Designing a minibinder against a DUF3024 protein

The target was a bacterial protein containing a DUF3024 domain.

Target sequence: MAFSEFEQKRYEKIVGSYIETRRPEPRIRDKLDISYRISGQSIEVFEVRPNWRDSSIIHEHPIAKATYVRTKNNWKIYWMRADLKWHGYEPDSTVKTLEQFIGVIDTDEFGCFWG

The binder began as a helical miniprotein of 82 residues: NFAEAIERAISIAEERAERLEERAQNNPEALSLLFEIRRAIRKLYRLEDSAGDDDDDDADEDYFNKVMERVKELFPRIERII

The two are predicted to dock like this:
């Protein structure tokens, strides 16, 4: 079940504000940028990289995902590994709030998200 | 000058990675190594972003050197398997 309009607007504010602080300076953004997407019950954070030879081709590389679990009223955290699959984030596999998800990925204790 | 070194490293790594990307298609091991190279390049962009602010920190140069050691290790590994 997708997020309500209220939920989506709230989550966009929370995640969007974080992403804005994480984005590189404008002079770098046409080579590498950071964005997010809300889809279904998940919020995905990803890197945006224009193709080096043809900047009209845009690559998106997943970094982190939070999936809301309504029955438990919490968020499951995933990270993208080199096998190109989402894996549960073992140090903190669930958190209670989206703000806590932000804190986990920002701290990045083990270098799994930003490195 | 440090900022210029970072920019040169990024340019070289991006061009090498792009040349390998098509050849790595349908080769899971090569794609995994490219993923690691893309992570390393992201770290270089973060250093580039911060290097123009102030002077700094010998830790930034040590970090750059560690990232470059990883890059120099990864590219030959891809080239051997594709």
């Amino acid at each position: 079940m997708a997020f309500s309009e209220f939920e989506q607007k709230r989550y966009e504010k929370i995640v969007g504000s974080y992403i804005e602080t994480r984005r590189p300076e404008p002079r770098i953004r046409d080579k590498l940028d950071i964005s997010y997407r809300i889809s279904g019950q998940s919020i995905e954070v990803f890197e945006v990289r224009p193709n080096w030879r043809d900047s009209s081709i845009i690559h998106e590389h997943p970094i982190a995902k939070a999936t809301y679990v309504r029955t438990k009223n919490n968020w499951k955290i995933y990270w993208m590994r080199a096998d190109l699959k989402w894996h549960g984030y073992e140090p903190d596999s669930t958190v209670k709030t989206l703000e806590q998800f932000i804190g986990v990925i920002d701290t990045d204790e083990f270098g799994c998200f930003w490195g | 000058n440090f900022a210029e070194a970072i920019e040169r490293a990024i340019s070289i790594a991006e061009e090498r990675a792009e040349r390998l990307e098509e050849r790595a298609q349908n080769n899971p091991e090569a794609l995994s190594l490219l993923f690691e190279i893309r992570r390393a390049i992201r770290k270089l962009y973060r250093l580039e972003d911060s290097a123009g602010d102030d002077d700094d920190d010998d830790a930034d140069e040590d970090y750059f050197n560690k990232v470059m050691e990883r890059v120099k290790e990864l590219f030959p590994r891809i080239e051997r398997i594709i």

The site on the target mixed charged and nonpolar surfaces. Binder helix 1 faced target W52 and its basic neighbours R49 and R53. Helix 2 ran from the target's M80 to L84 segment, past L32 and E47, to the stretch from P24 to I28. All structures and outcomes here were computed rather than measured, so every binding effect is a prediction. Each candidate was built from, and compared with, the best design so far, called the parent.

1. R38->D/R42->Q/K43->H replaced three basic residues in helix 2. R38 had lain against target R49, and K43 against target G115. R42 had formed a salt bridge with target E47, touched L32 and I63, and hydrogen-bonded to the F113 backbone. The predicted interface was far worse than the parent's. No reliable binding pose emerged, so the loss of R42's contacts was only one possible cause.

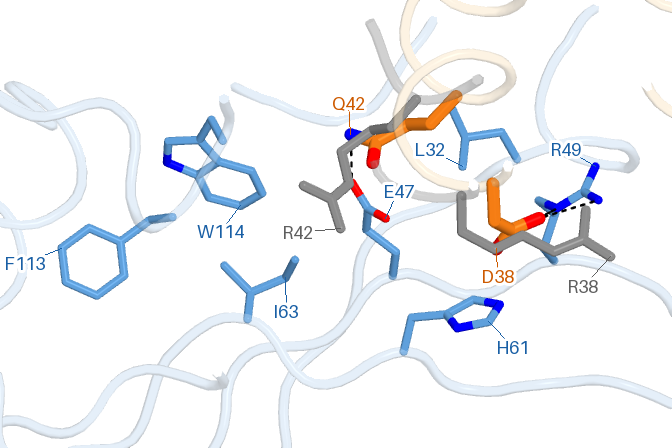
Binder R42->Q and R38->D near target L32, E47, R49 and I63, with old side chains gray, new ones orange and target residues blue. Dashes in these pictures mark polar contacts in a single prediction; some don't hold up in repeat predictions, and the text doesn't count them.

2. E18->D/F35->I/R42->M involved both helices. E18 had touched target W52 and R53, F35 had covered target M80, R81, A82 and L84, and R42 had paired with target E47. What the substitutions did, in the model, was reduce binding sharply. The binder could not be placed with confidence. It had given up both an aromatic ring and a charge partner, and either might have mattered.

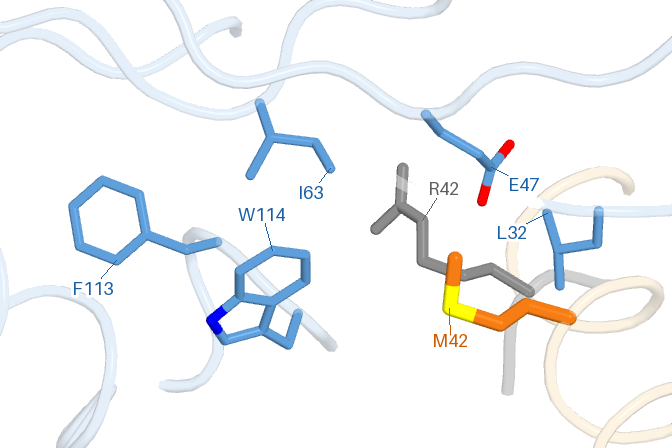
Binder R42->M among target L32, E47, I63, F113 and W114.

3. In E18->R/R19->Y/R39->K, E18 had rested on target W52 and R53, R19 had sat near the like charge of target R53, and R39 had hydrogen-bonded to the target's G111 backbone. Modelled in complex, this candidate seemed a weaker binder. R18 kept only target W52, while Y19 and K39 found no lasting partner. Repulsion from target R53 and the lost hydrogen bond were both plausible costs.

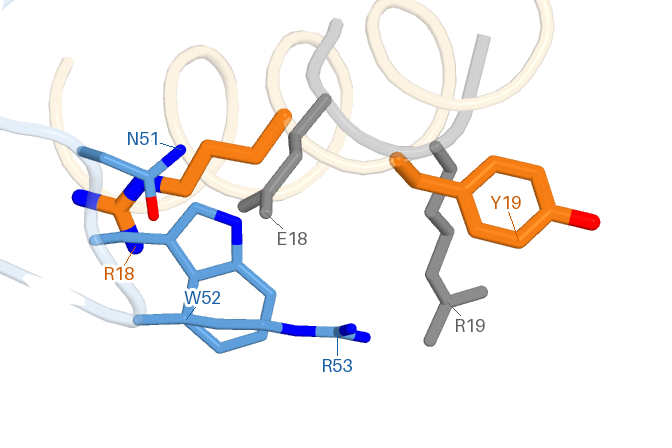
Binder E18->R and R19->Y beside target N51, W52 and R53.

4. R46->F replaced a helix 2 arginine that had hydrogen-bonded to the backbone of target W114 and lain close to target R22. Carrying it, the binder was predicted to be stronger, and it became the parent. F46 settled against target L32 and I34. Covering these nonpolar side chains and removing a repulsion between arginines probably outweighed the lost hydrogen bond.

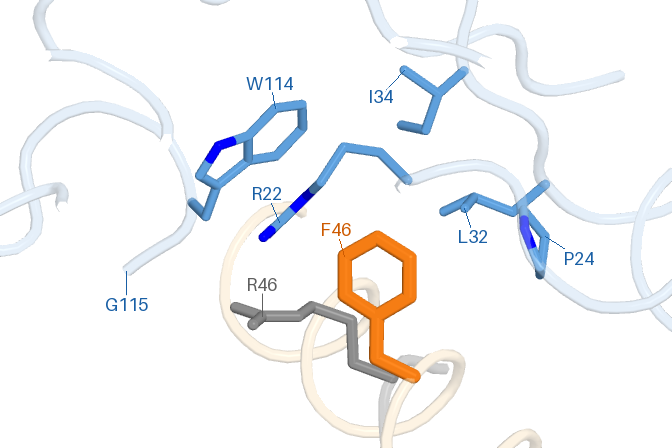
Binder R46->F with target R22, L32, I34 and W114.

5. K43->L/Y45->V/F46->H altered a short stretch of helix 2. K43 had touched target G115, Y45 had lain on target I28, K31 and L32, and F46 on target L32 and I34. Introducing these gave much looser predicted binding, with no trustworthy pose. Valine is much smaller than tyrosine and histidine more polar than phenylalanine, so nonpolar packing may have suffered at both positions.

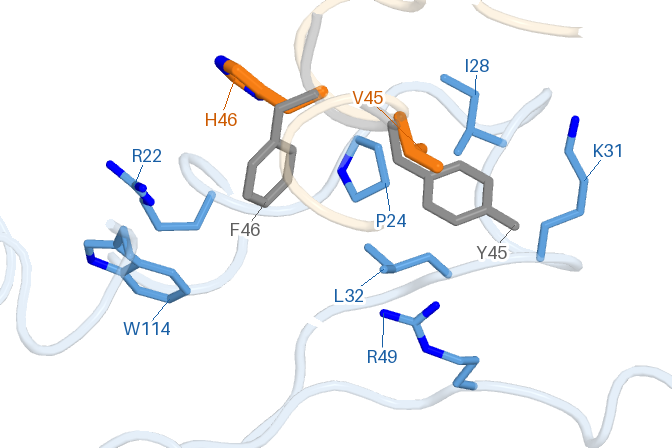
Binder F46->H and Y45->V, laid onto the parent's pose, near target I28, K31, L32 and W114.

6. R38->L/R39->F/D49->Q replaced three hydrogen-bonding residues of helix 2. R38 had bonded through its backbone to target R49, R39 to the backbone of target G111 and C112, and D49 to that of target E25 while touching P24 and I28. The computed interface fell far below the parent's. Without a dependable pose, lost polar contacts could not be distinguished from poorly fitting nonpolar groups.

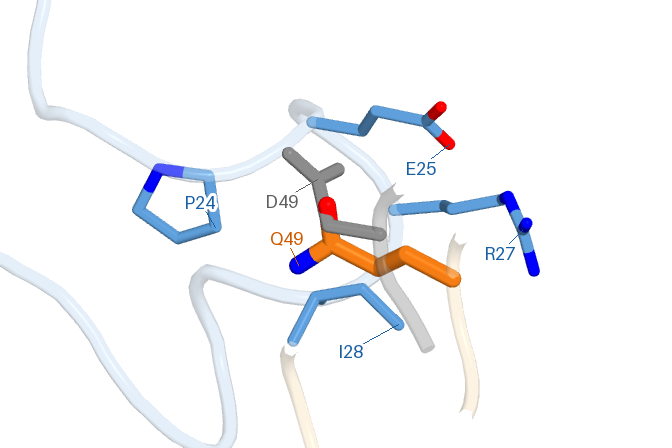
Binder D49->Q beside target P24, E25, R27 and I28.

7. In E18->D/R38->N/E48->L, E18 had touched target W52 and R53, R38 had held its positive charge near target R49, and the E48 backbone had bonded to target R27. The predicted effect was to boost binding, and this candidate became the parent. D18 made a salt bridge with target R53, N38 hydrogen-bonded to target R49 and touched H61, and L48 kept the backbone bond. A better match to the target's arginines was a likely reason, although no substitution was isolated.

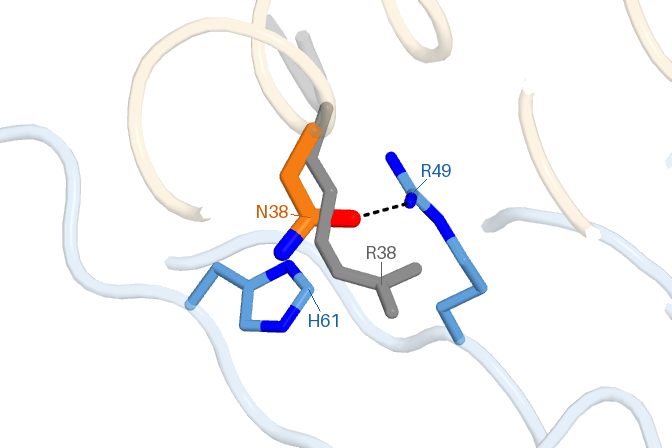
Binder R38->N with target R49 and H61.

8. L31->Y/F35->H/F46->L changed three nonpolar residues of helix 2. L31 had touched target L84, F35 the target's M80 to L84 segment, and F46 target I34 and W114. The modelled candidate appeared to bind more weakly. Y31 and H35 kept the same partners, whereas L46 met only target L32. The more polar ring at 35 or the smaller side chain at 46 may have packed less well.

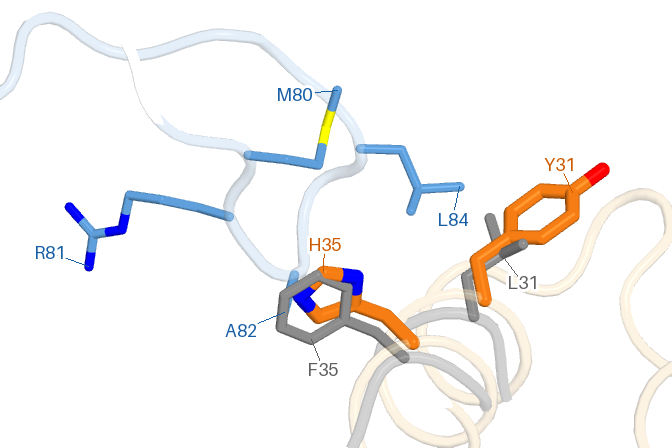
Binder F35->H and L31->Y against target M80, R81, A82 and L84.

9. E15->K reversed the charge of a helix 1 residue that had leaned on target W52. With it, the binder was expected to be weaker than the parent. K15 still touched that tryptophan, so the contacts did not explain the decline. Longer-range repulsion from target R49 and R53 was one possibility.

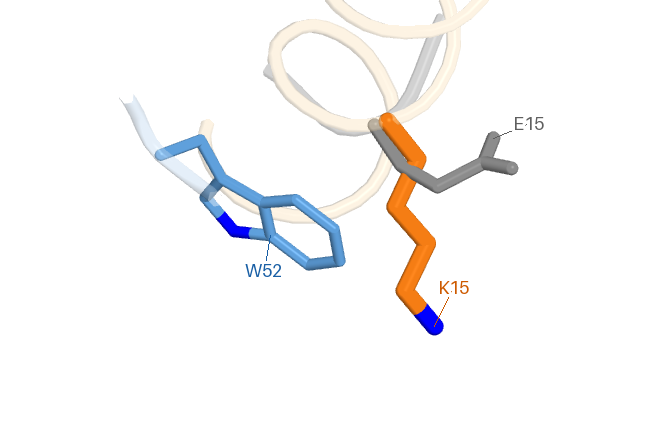
Binder E15->K next to target W52.

10. R70->E reversed a charge in helix 3, at a position with no persistent target contact. Predicted binding held about steady, and the parent was retained. E70 made no lasting contact either, and probably lay too far from the target for its charge to matter.

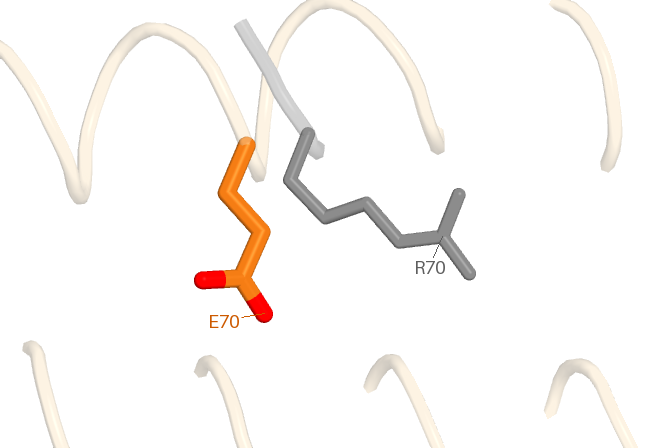
Binder R70->E, with no target residue near enough to draw.

11. D53->K changed a helix 2 aspartate that had had no regular partner on the target. The predicted interface was better than the parent's, and the substitution was carried forward. Binder K53 lay against target E25 and formed a salt bridge with it. The longer, positive side chain apparently reached an acidic group that aspartate could only have repelled.

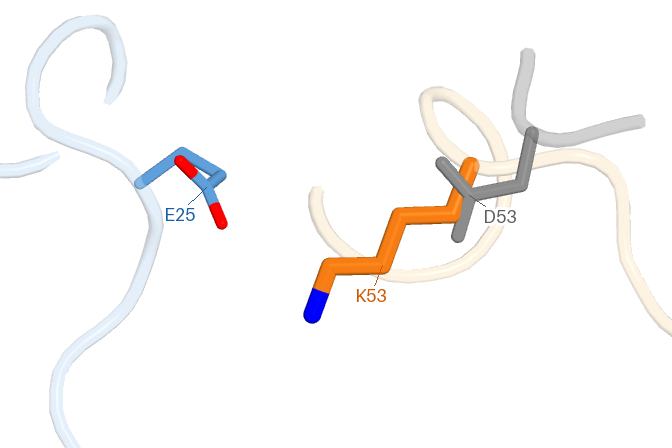
Binder D53->K next to target E25.

12. E7->D shortened a helix 1 side chain that had made no sustained target contact. What it did, in the model, was leave binding essentially as it was, and the parent stayed. D7 also remained clear of the interface, where a change that preserved charge presumably had little to disturb.

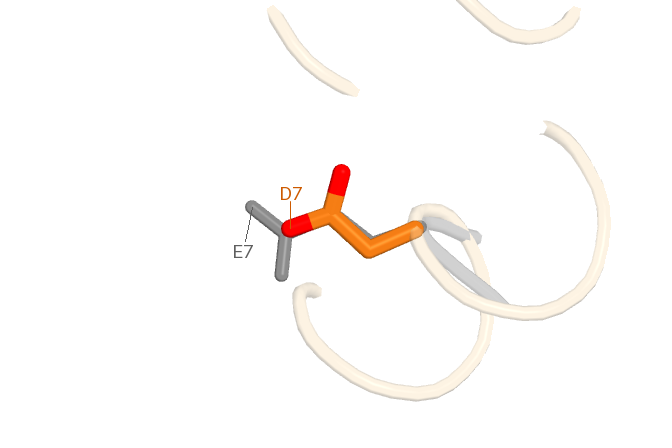
Binder E7->D, with no target residue within drawing distance.

13. N1->S/E7->D/L31->A combined two positions away from the interface with L31, which had packed against target L84. Carrying all three, the binder was predicted to be stronger, and it became the parent. S1 and D7 made no lasting contacts, A31 only grazed target L84, and binder E22 lost a salt bridge to target R53. These contacts did not explain the gain. E7->D had been neutral alone, which pointed tentatively to the other two substitutions.

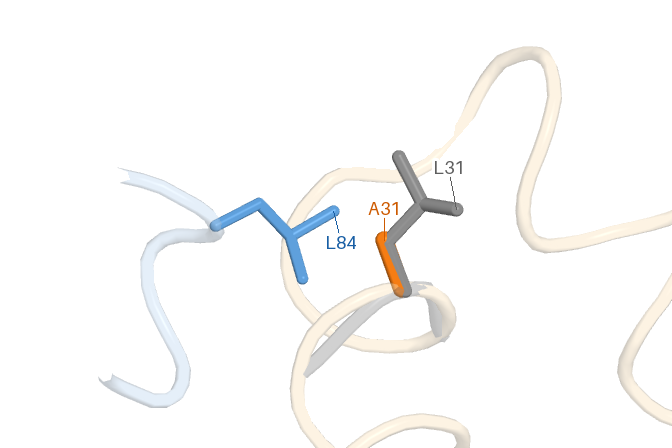
Binder L31->A next to target L84.

14. S32->A removed the hydroxyl from a helix 2 serine that had touched target A82 and hydrogen-bonded to its backbone. Modelled in complex, the candidate seemed no different as a binder and was not adopted. A32 kept the packing without the hydrogen bond. That bond may have added little because water could satisfy the same groups.

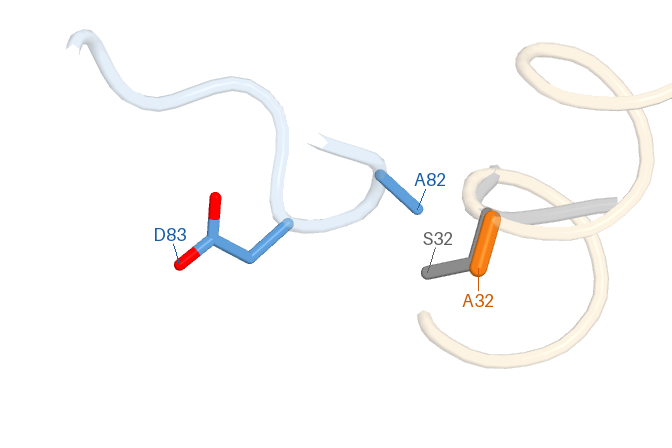
Binder S32->A beside target A82 and D83.

15. Y45->E replaced a helix 2 tyrosine that had rested on target K31, L32 and R49. Introducing it gave far looser predicted binding, and no convincing pose was found. Two of those neighbours were basic, yet an acid did not serve. The position probably needed a broad ring against the leucine and the hydrocarbon stems of lysine and arginine.

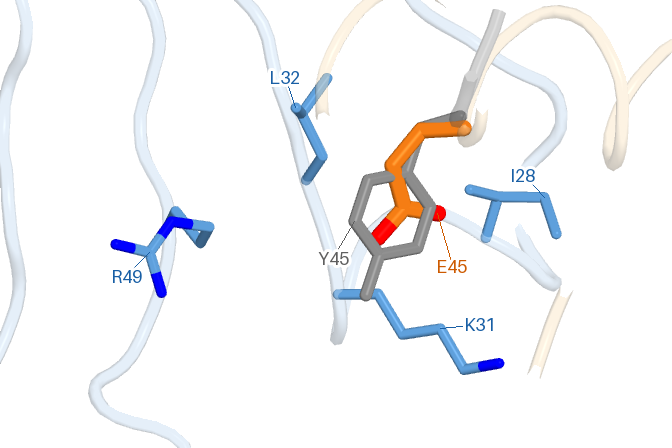
Binder Y45->E among target I28, K31, L32 and R49.

16. F35->I, now made alone, replaced the ring that had spanned target M80, R81, A82 and L84. The computed interface was far poorer than the parent's. I35 reached only target A82 and L84, and binder R39 lost its hydrogen bond to target G111. Hydrophobicity alone seemed insufficient, since the short, branched side chain covered less of the patch.

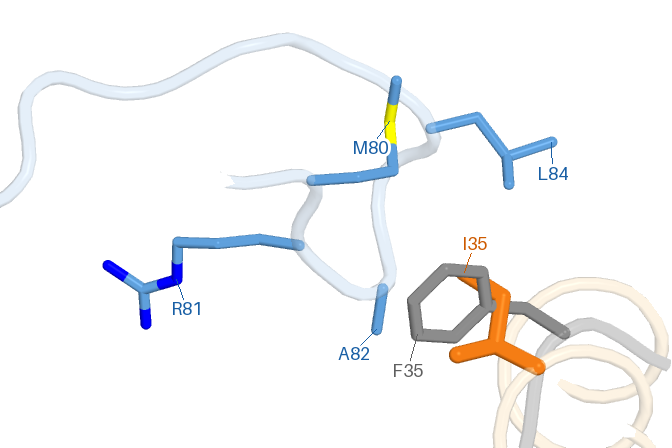
Binder F35->I against target M80, R81, A82 and L84.

17. E14->K changed a helix 1 glutamate that had formed a salt bridge with target R49 and touched W52. Its predicted effect was to reduce binding greatly. K14 still touched target W52 and added a hydrogen bond to it through the backbone, but the salt bridge was gone. Turning attraction into repulsion was the likely cost.

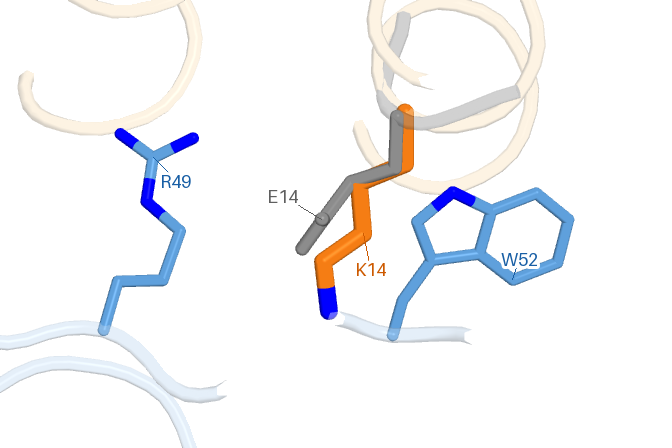
Binder E14->K with target R49 and W52.

18. F35->L put another aliphatic residue in place of the ring lying on target M80, R81, A82 and L84. The modelled candidate looked weaker than the parent. Like isoleucine, L35 lost target M80 and R81, while binder R39 moved its hydrogen bond from the backbone of target G111 to that of M80. Leucine suits helices better than isoleucine, which perhaps softened the loss, but neither matched the ring's coverage.

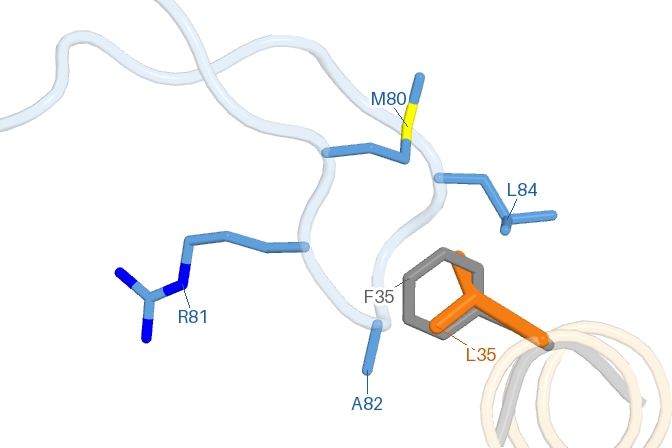
Binder F35->L against target M80, R81, A82 and L84.

19. D18->K replaced the helix 1 aspartate that had touched target W52 and paired with R53. Carrying it, the binder was predicted to be weaker than the parent. K18 kept target W52 but lost the salt bridge, and binder E14 and E21 lost contacts too, although binder E22 picked up target R53. As with arginine in candidate 3, a positive charge here seemed poorly suited to this basic surface.

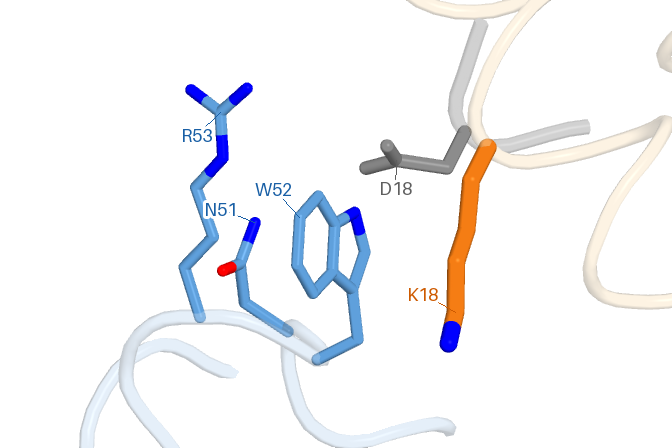
Binder D18->K beside target N51, W52 and R53.

The best design overall was candidate 13, which carried N1->S/E7->D/E18->D/L31->A/R38->N/R46->F/E48->L/D53->K. It was predicted to bind far better than the starting design, and its interface was modelled with confidence.

Final sequence: SFAEAIDRAISIAEERADRLEERAQNNPEAASLLFEINRAIRKLYFLLDSAGKDDDDDADEDYFNKVMERVKELFPRIERII

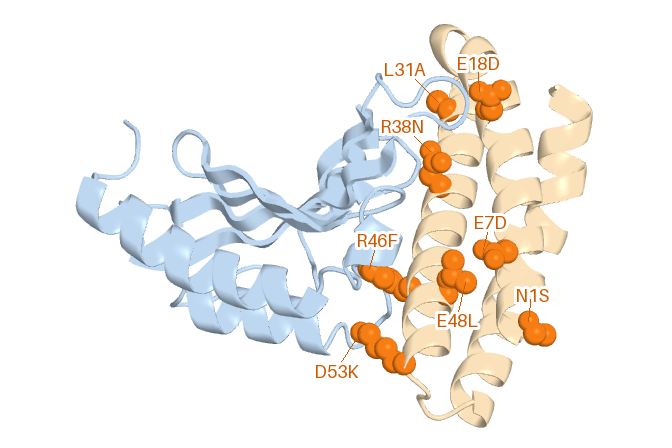
The final complex, with the target pale blue, the binder pale orange and side chains that differ from the start as orange spheres.

The predictions favored three aromatic residues along binder helix 2: F35 on the target's M80 to L84 segment, Y45 on target K31, L32 and R49, and F46 on target I34 and W114. Among them, binder R42 paired with target E47, R39 bonded to the target's G111 backbone, and a neutral N38 bonded to target R49. Those three polar positions were changed only in combination, so their individual worth remained less certain.

Elsewhere the predictions favored complementary charge. Helix 1 did best with acids at 14, 15 and 18, gathered around target W52 and near R49 and R53, while a lysine at binder position 53 suited target E25. The changes to avoid, by the same predictions, were positive charges at 14, 15 or 18, isoleucine or leucine at 35, glutamate at 45, and arginine at 46, where it faced target R22.